A binder at this site on the DUF695 domain-containing protein from Flavobacteriaceae has to satisfy two kinds of chemistry at once. The target's strands and loops mix acidic and small polar groups, which need partners when they lose water, with aromatic rings and leucines, which favor burial.

The target sequence is: MEWLTTQTEYEGLPLYLRIPNYKNIWEYKSRYPELISITHEFESTKDNGLPTSGYNKSLMDFDFDVVNIFQGENSGIIFLVETYGGERNYWFYGEDSKAISKLFNELKSKYPDKKIKLDCQNNSDWSFIKDYPVQLYKNQ

The starting nanobody, and first reference, is: QLQLVESGGGLVQAGGSLRLSCTASGSTKIMGWFRQGPGKEREFVAVIFWRSGRTYYVDSVKGRFTISRDNAKNTLYLQMNSLKSEDTAVYYCAARGSFEPFYNYWGKGTRVTVSS

The two are predicted to dock like this:
Amino acid sequence: MEWLTTQTEYEGLPLYLRIPNYKNIWEYKSRYPELISITHEFESTKDNGLPTSGYNKSLMDFDFDVVNIFQGENSGIIFLVETYGGERNYWFYGEDSKAISKLFNELKSKYPDKKIKLDCQNNSDWSFIKDYPVQLYKNQ
Amino acid sequence: QLQLVESGGGLVQAGGSLRLSCTASGSTKIMGWFRQGPGKEREFVAVIFWRSGRTYYVDSVKGRFTISRDNAKNTLYLQMNSLKSEDTAVYYCAARGSFEPFYNYWGKGTRVTVSS
């Protein structure tokens, strides 16, 4: 899967976005009503909140595992990775909070040194994507 | 819906100090202070990332202003020291909710006037 990247500024800080290039992400909307966030707090940042170059390179395996947390489970999809203010937010839509809670606990066990947090909320209208200040996907 | 209530504005002499407060009615991911001076656009002042406690400031207030929080009270503070006439503005509290794309919640503002 190809990824689109963009860099902008939001409220005085750099905002870095990675967006998977789905042909039609909206085909998943009826299956995945749960909005899911995995937040990773960086250990090493520049003064503007971006990760330092060496630290960012050290995250390659961790980033791969977070991005692919649902691979083989058919229970959700990633739609956005945000880097902003010393944190990386991985945004997903999934089928329910129980499936992701199990996978998240496995991720925590593999990476006990990473400061990560899981948050879930129902968002069946997919308003998060629609209301994002940068257009992430073409409208249906 | 998340509500933000600011307090602590007022009139102060140049070189003086003020402390602003903002109480949030629920959980936030990011909270910050913005200001709008007479005839000027709204500008970023300071932000705190709620979980990590990381803070960022506009250059013009670094060393003079301190943003802080009280997690138990869901309250954001801005300690403003060494105030200058150019700090005169309406100060707004703003927040990003845990599941919001970005800043969706704004207080009504509190006025700070710095007399020379």
């Amino acid at each position: 899967m190809e990824w689109l990247t963009t860099q902008t500024e939001y409220e005085g800080l750099p905002l870095y976005l990675r967006i998977p290039n789905y042909k039609n992400i909206w085909e998943y909307k009826s299956r995945y009503p749960e909005l899911i966030s995995i937040t990773h707090e960086f250990e090493s940042t520049k003064d503007n909140g971006l990760p330092t170059s060496g630290y960012n390179k050290s995250l390659m395996d961790f980033d791969f595992d977070v991005v692919n947390i649902f691979q083989g489970e058919n229970s959700g999809i990633i739609f956005l990775v945000e880097t902003y203010g010393g944190e990386r937010n991985y945004w997903f839509y999934g089928e329910d909070s129980k499936a992701i809670s199990k996978l998240f606990n496995e991720l925590k066990s593999k990476y006990p040194d990473k400061k990560i947090k899981l948050d879930c909320q129902n968002n069946s209208d997919w308003s998060f994507i629609k209301d994002y200040p940068v257009q992430l996907y073409k409208n249906q | 819906q998340l509500q933000l209530v600011e307090s602590g504005g007022g009139l102060v002499q140049a070189g003086g100090s003020l402390r602003l407060s903002c109480t949030a009615s629920g959980s936030t991911k990011i909270m910050g202070w913005f200001r709008q001076g007479p005839g000027k656009e709204r500008e970023f002042v300071a932000v705190i990332f709620w979980r990590s406690g990381r803070t960022y400031y506009v250059d013009s207030v670094k060393g003079r202003f301190t943003i802080s929080r009280d997690n138990a009270k869901n309250t954001l503070y801005l300690q403003m020291n060494s105030l200058k006439s150019e700090d005169t503005a309406v100060y707004y509290c703003a927040a990003r909710g845990s599941f919001e794309p970005f800043y969706n919640y704004w207080g009504k503002g509190t006025r700070v006037t710095v007399s020379s």

All structures and binding outcomes here are computed predictions, not measurements. Numbering runs sequentially along each chain, without an antibody scheme. Each mutant is built on and compared with the reference, the best design so far.

The binder is first changed by Pro101Ala, Phe102Tyr and Tyr103Trp, all in CDR3. Pro101 rests on target Phe128, Asp131 and Tyr132; Phe102 sits among target Tyr10, Leu15, Tyr84, Tyr132 and Pro133; and Tyr103 covers target Tyr10 and Glu11. What follows for predicted binding is severe impairment. No reliable pose emerges, so the loss cannot be traced to any one change.

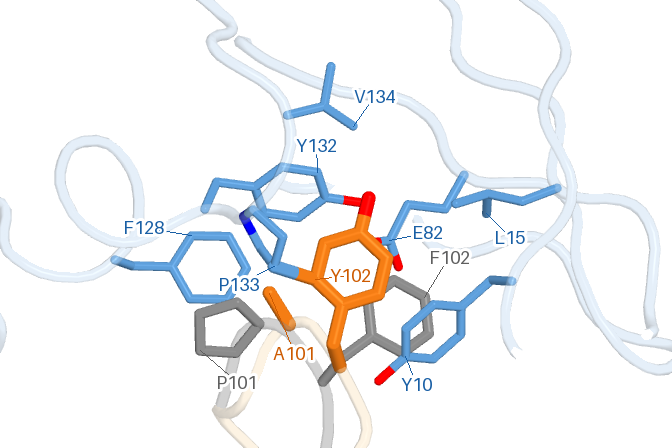
Phe102Tyr and Pro101Ala near target Tyr10, Phe128 and Tyr132, with old side chains gray, new ones orange and target residues blue. The close-ups each come from a single predicted structure, whose polar contacts are dashed; the discussion ignores those that don't recur across predictions.

The next mutant combines Phe49Val, Arg96His and Tyr103Phe. In the reference, CDR2's Phe49 lies on target Tyr84 and Gly85, Arg96 forms a salt bridge with target Glu82, and Tyr103 meets target Tyr10 and Glu11. The variant is predicted to bind far less tightly and cannot be placed with confidence. Losing a ring and a charge pair could explain this, though neither is isolated here.

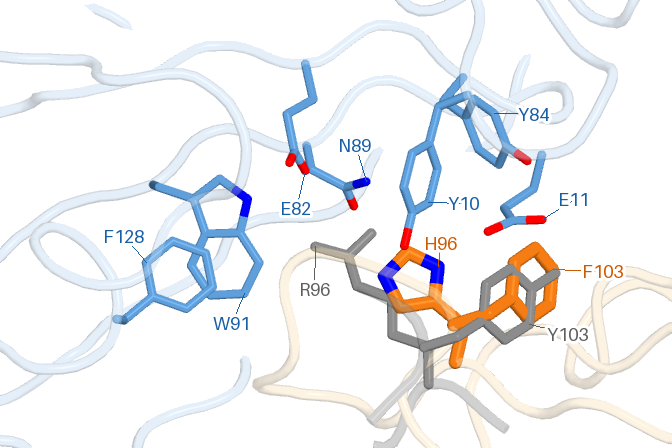
Tyr103Phe and Arg96His near target Tyr10, Glu11 and Glu82.

Lys29Arg, Glu100Ser and Tyr103Phe come together. CDR1's Lys29 hydrogen-bonds to target Thr39 and Asn89, Glu100 grazes target Phe128, and Tyr103 covers target Tyr10 and Glu11. Here the computed call is that binding is up, and all three changes enter the reference. Arg29 keeps both hydrogen bonds, adds one to target Ser37, leans on Trp91 and pairs with Asp119. Ser100 remains peripheral, while Phe103 keeps its packing and gains a backbone hydrogen bond to target Tyr10. Arginine's broad guanidinium plausibly suits these polar strands, but the credit belongs to the set.

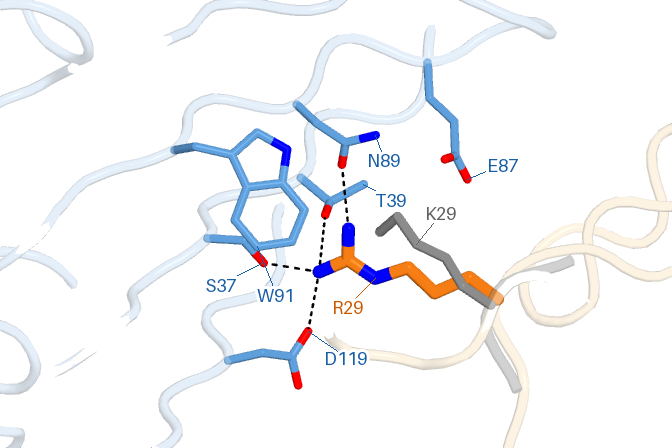
Lys29Arg among target Ser37, Thr39, Asn89, Trp91 and Asp119.

Ser52Thr, Pro101Ser and Phe102Asp alter a serine lying against target Glu41, the proline on target Phe128, and the ring in the target's tyrosine-lined pocket, where it now also touches Glu82. These changes badly hurt predicted binding and leave no dependable pose. A carboxylate in a largely nonpolar pocket beside a glutamate is a likely liability, although the other changes may contribute.

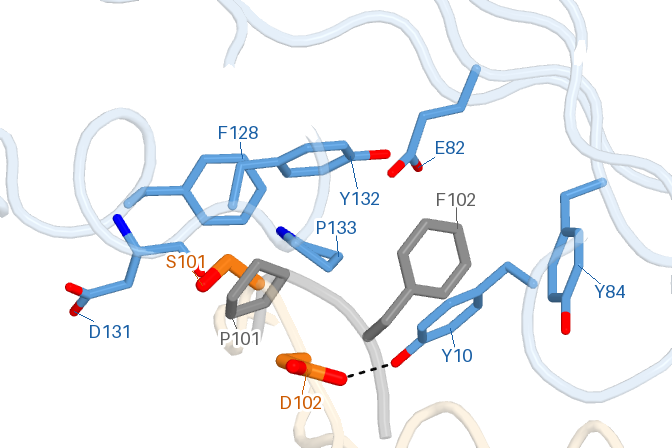
Phe102Asp and Pro101Ser near target Glu82, Tyr84, Phe128 and Tyr132.

The binder is next changed by Arg29Leu, Tyr56Phe and Pro101Leu. Arg29 holds its polar network, Tyr56 lies against target Leu13, Asp47, Gly49 and Gly85, and Pro101 meets the target's Phe128 patch. The predicted result is a large impairment, with no trustworthy placement. Leucine cannot replace arginine's hydrogen bonds or proline's backbone constraint, but the individual costs are unresolved.

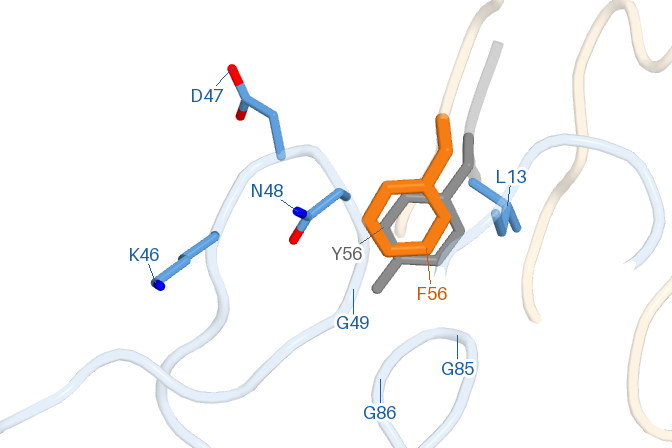
Tyr56Phe near target Leu13, Asp47, Gly49 and Gly85.

Phe102Gly, made alone, changes the residue surrounded by target Tyr10, Leu15, Glu82, Tyr84, Tyr132 and Pro133. The modelled complex is far weaker than the reference. Gly102 only brushes target Tyr10 and Tyr84, and the interface shifts: binder Arg29 trades target Ser37 and Trp91 for Glu87, and binder Ile30 leaves target Tyr84. The ring probably both fills the pocket and sets the nanobody's position.

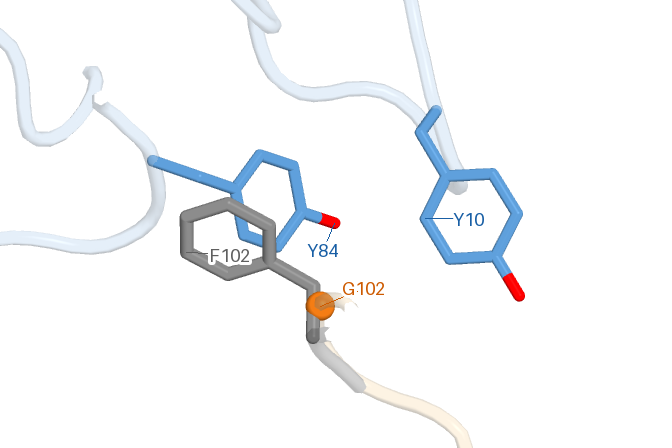
Phe102Gly beside target Tyr10 and Tyr84, with the old binder laid onto the new pose.

Ser98Ile replaces a CDR3 serine that scarcely reaches target Trp91. Predicted binding is sharply up, and this mutant becomes the reference. Ile98 packs against target Asp119, whose salt bridge is now with binder Arg51 instead of Arg29. The contacts hardly explain so large a gain; the branched side chain may cover more of the strand or stiffen the loop.

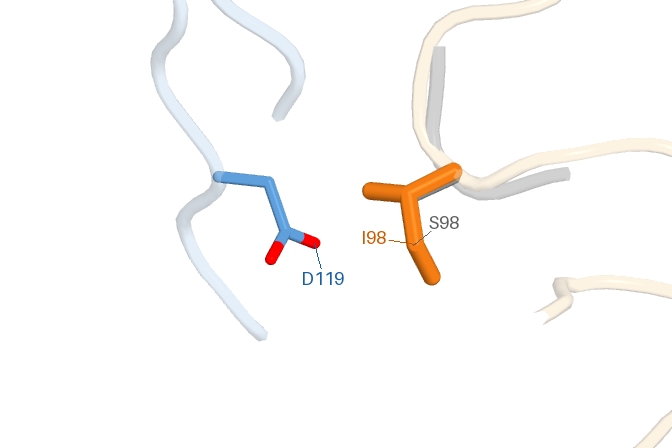
Ser98Ile beside target Asp119.

Phe49Val now appears alone, replacing a ring that spans target Leu13, Tyr84 and Gly85. The change hurts predicted binding. Val49 reaches target Gly85 and Glu87 but neither Leu13 nor Tyr84, and binder Tyr56 loses its hydrogen bond to the target's Gly85 backbone. Valine seems too short for this hydrophobic surface, and a salt bridge gained between binder Arg42 and target Glu11 does not make up the difference.

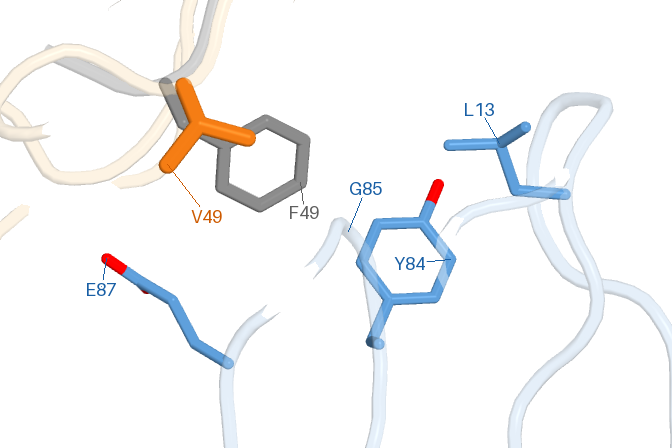
Phe49Val near target Leu13, Tyr84, Gly85 and Glu87.

The binder is changed by Val47Tyr at the base of CDR2, where valine just grazes target Leu13. Essentially no net effect on binding is predicted, so the reference keeps valine. Tyr47 packs against target Leu13 and Tyr84 and hydrogen-bonds to Tyr84 and the Glu11 backbone. These gains may be offset elsewhere, since binder Arg51 loses its bridge to target Asp119 and binder Tyr56 leaves target Asn48.

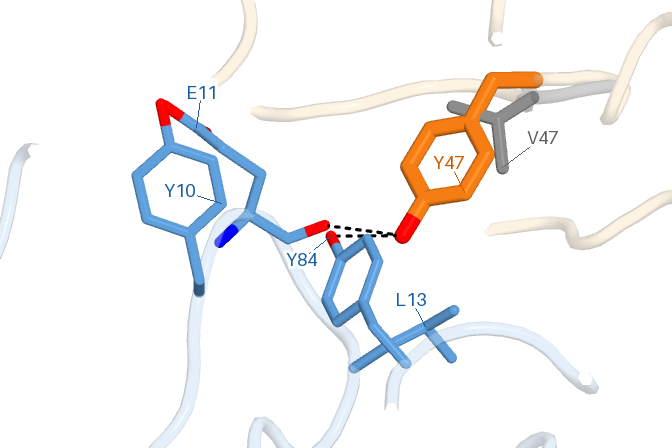
Val47Tyr near target Tyr10, Glu11, Leu13 and Tyr84.

Pro101His alters only the proline against target Phe128, Asp131 and Tyr132. This variant is expected to bind far less tightly than the reference. His101 keeps those partners, adds target Pro133 and hydrogen-bonds to the Phe128 backbone, so local contacts do not explain the drop. Farther off, binder Ile30 loses target Tyr84 and binder Phe44 loses target Glu11 and Gly12, suggesting that compact, rigid proline helps seat the whole interface.

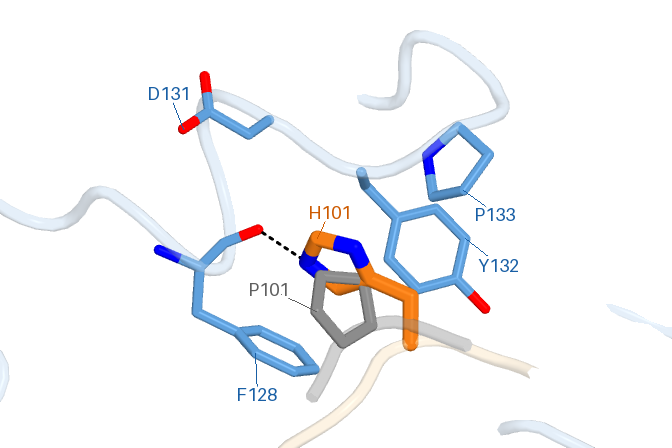
Pro101His against target Phe128, Asp131, Tyr132 and Pro133.

Arg29Tyr replaces the side chain that bonds to target Ser37, Thr39 and Asn89 and leans on Trp91. The computed call is that binding is down. Tyr29 bonds to target Glu87 and Asn89, while binder Phe49 and Phe102 each lose some packing. A hydroxyl on a stiff ring apparently cannot span the strands as guanidinium does.

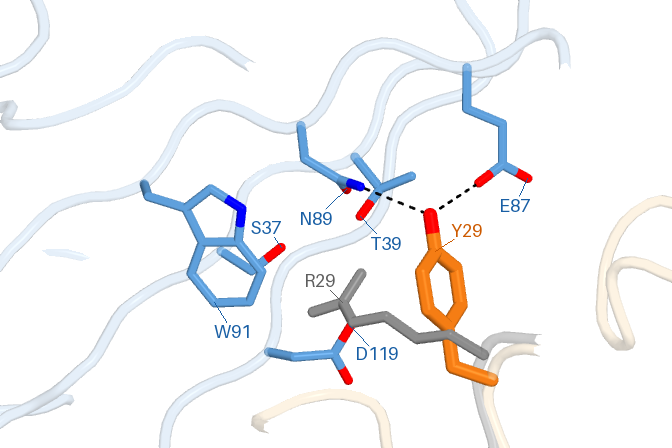
Arg29Tyr among target Ser37, Thr39, Glu87 and Asn89.

Tyr56His alters a residue flanking CDR2 that covers target Leu13, Asn48, Gly49 and Gly85 and bonds to the Gly85 backbone. The change hurts modelled binding. His56 retains only target Leu13, and binder Arg54 loses its bond to the target's Phe42 backbone. The smaller ring probably falls short of these loops.

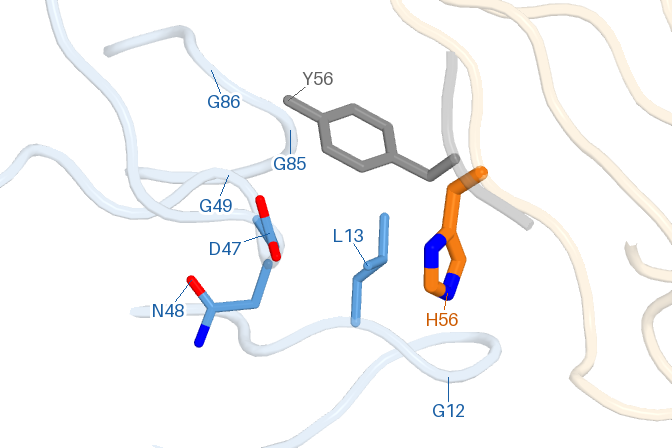
Tyr56His near target Leu13, Asn48, Gly49 and Gly85.

The binder is changed by Arg29His, again opposite target Ser37, Thr39, Asn89 and Trp91. Impaired binding is predicted. His29 exchanges that network for a hydrogen bond to target Glu87. As with tyrosine, polarity alone seems insufficient without arginine's reach, charge and multiple donors.

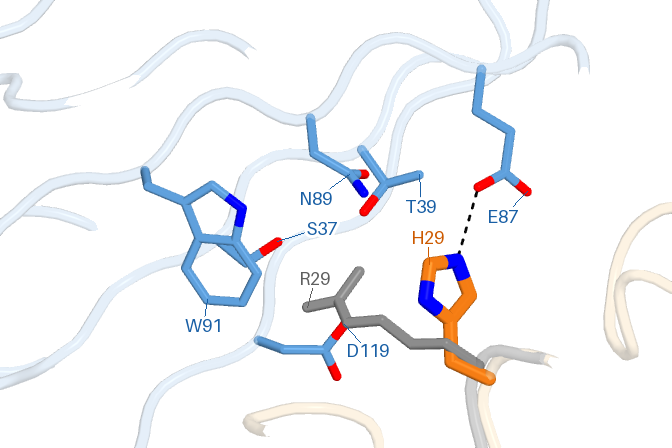
Arg29His among target Thr39, Glu87, Asn89 and Trp91.

Arg54Asn changes a CDR2 residue that hydrogen-bonds to the backbone of target Phe42. The computed complex is less tight than the reference. Asn54 merely skims target Gly85 and Gly86; its amide can donate hydrogen bonds but likely cannot reach the old partner.

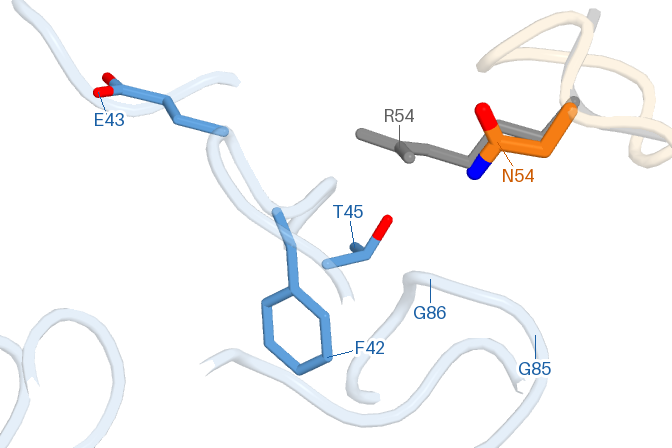
Arg54Asn near target Phe42, Gly85 and Gly86.

Ser100Val, Pro101Trp and Phe102Asn cover the serine grazing target Phe128, the proline against that same patch, and the ring in the tyrosine-lined pocket. Together they greatly hurt predicted binding. Val100 stays peripheral, Trp101 lies on target Phe128, Tyr132 and Pro133, and Asn102 only brushes target Tyr10 and Pro133. The single changes at binder positions 101 and 102 suggest that either replacement could be costly.

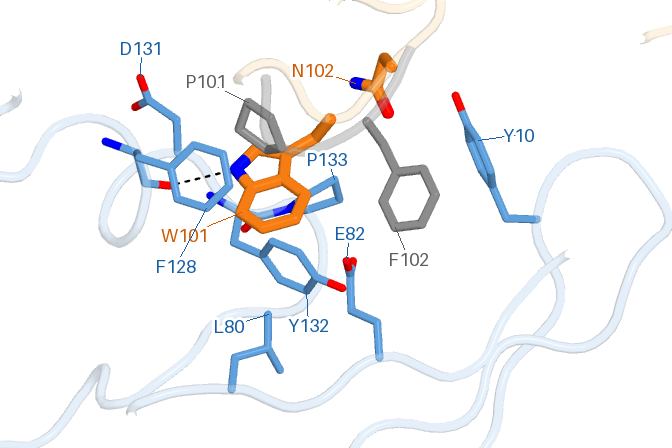
Pro101Trp and Phe102Asn near target Tyr10, Phe128, Tyr132 and Pro133.

The best design overall carries Lys29Arg, Ser98Ile, Glu100Ser and Tyr103Phe. It is predicted to bind far better than the start, with a confidently modelled interface.

Its sequence is: QLQLVESGGGLVQAGGSLRLSCTASGSTRIMGWFRQGPGKEREFVAVIFWRSGRTYYVDSVKGRFTISRDNAKNTLYLQMNSLKSEDTAVYYCAARGIFSPFFNYWGKGTRVTVSS

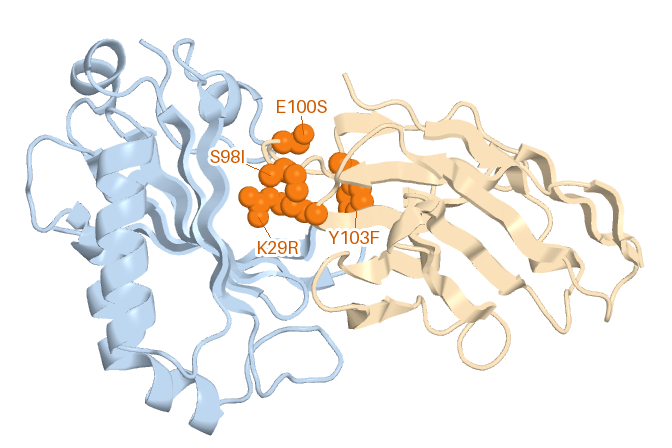
The whole final complex, with the target pale blue, the binder pale orange and side chains that differ from the start as orange spheres.

The predictions favor a binder anchored through CDR3, with phenylalanine at 102 in the target's tyrosine-lined pocket, proline at 101 against target Phe128 and Tyr132, and isoleucine at 98 over target Asp119. Around that core, they favor large aromatics at binder positions 49 and 56, covering target Leu13 and Gly85, and long hydrogen-bond donors at 29 and 54, where arginine reaches the target's polar strands and Phe42 backbone respectively. Binder position 47 tolerates tyrosine without benefit. The predictions argue against shortening the arginines, shrinking the rings at 49, 56 or 102, or replacing Pro101, even with a residue that makes more local contacts.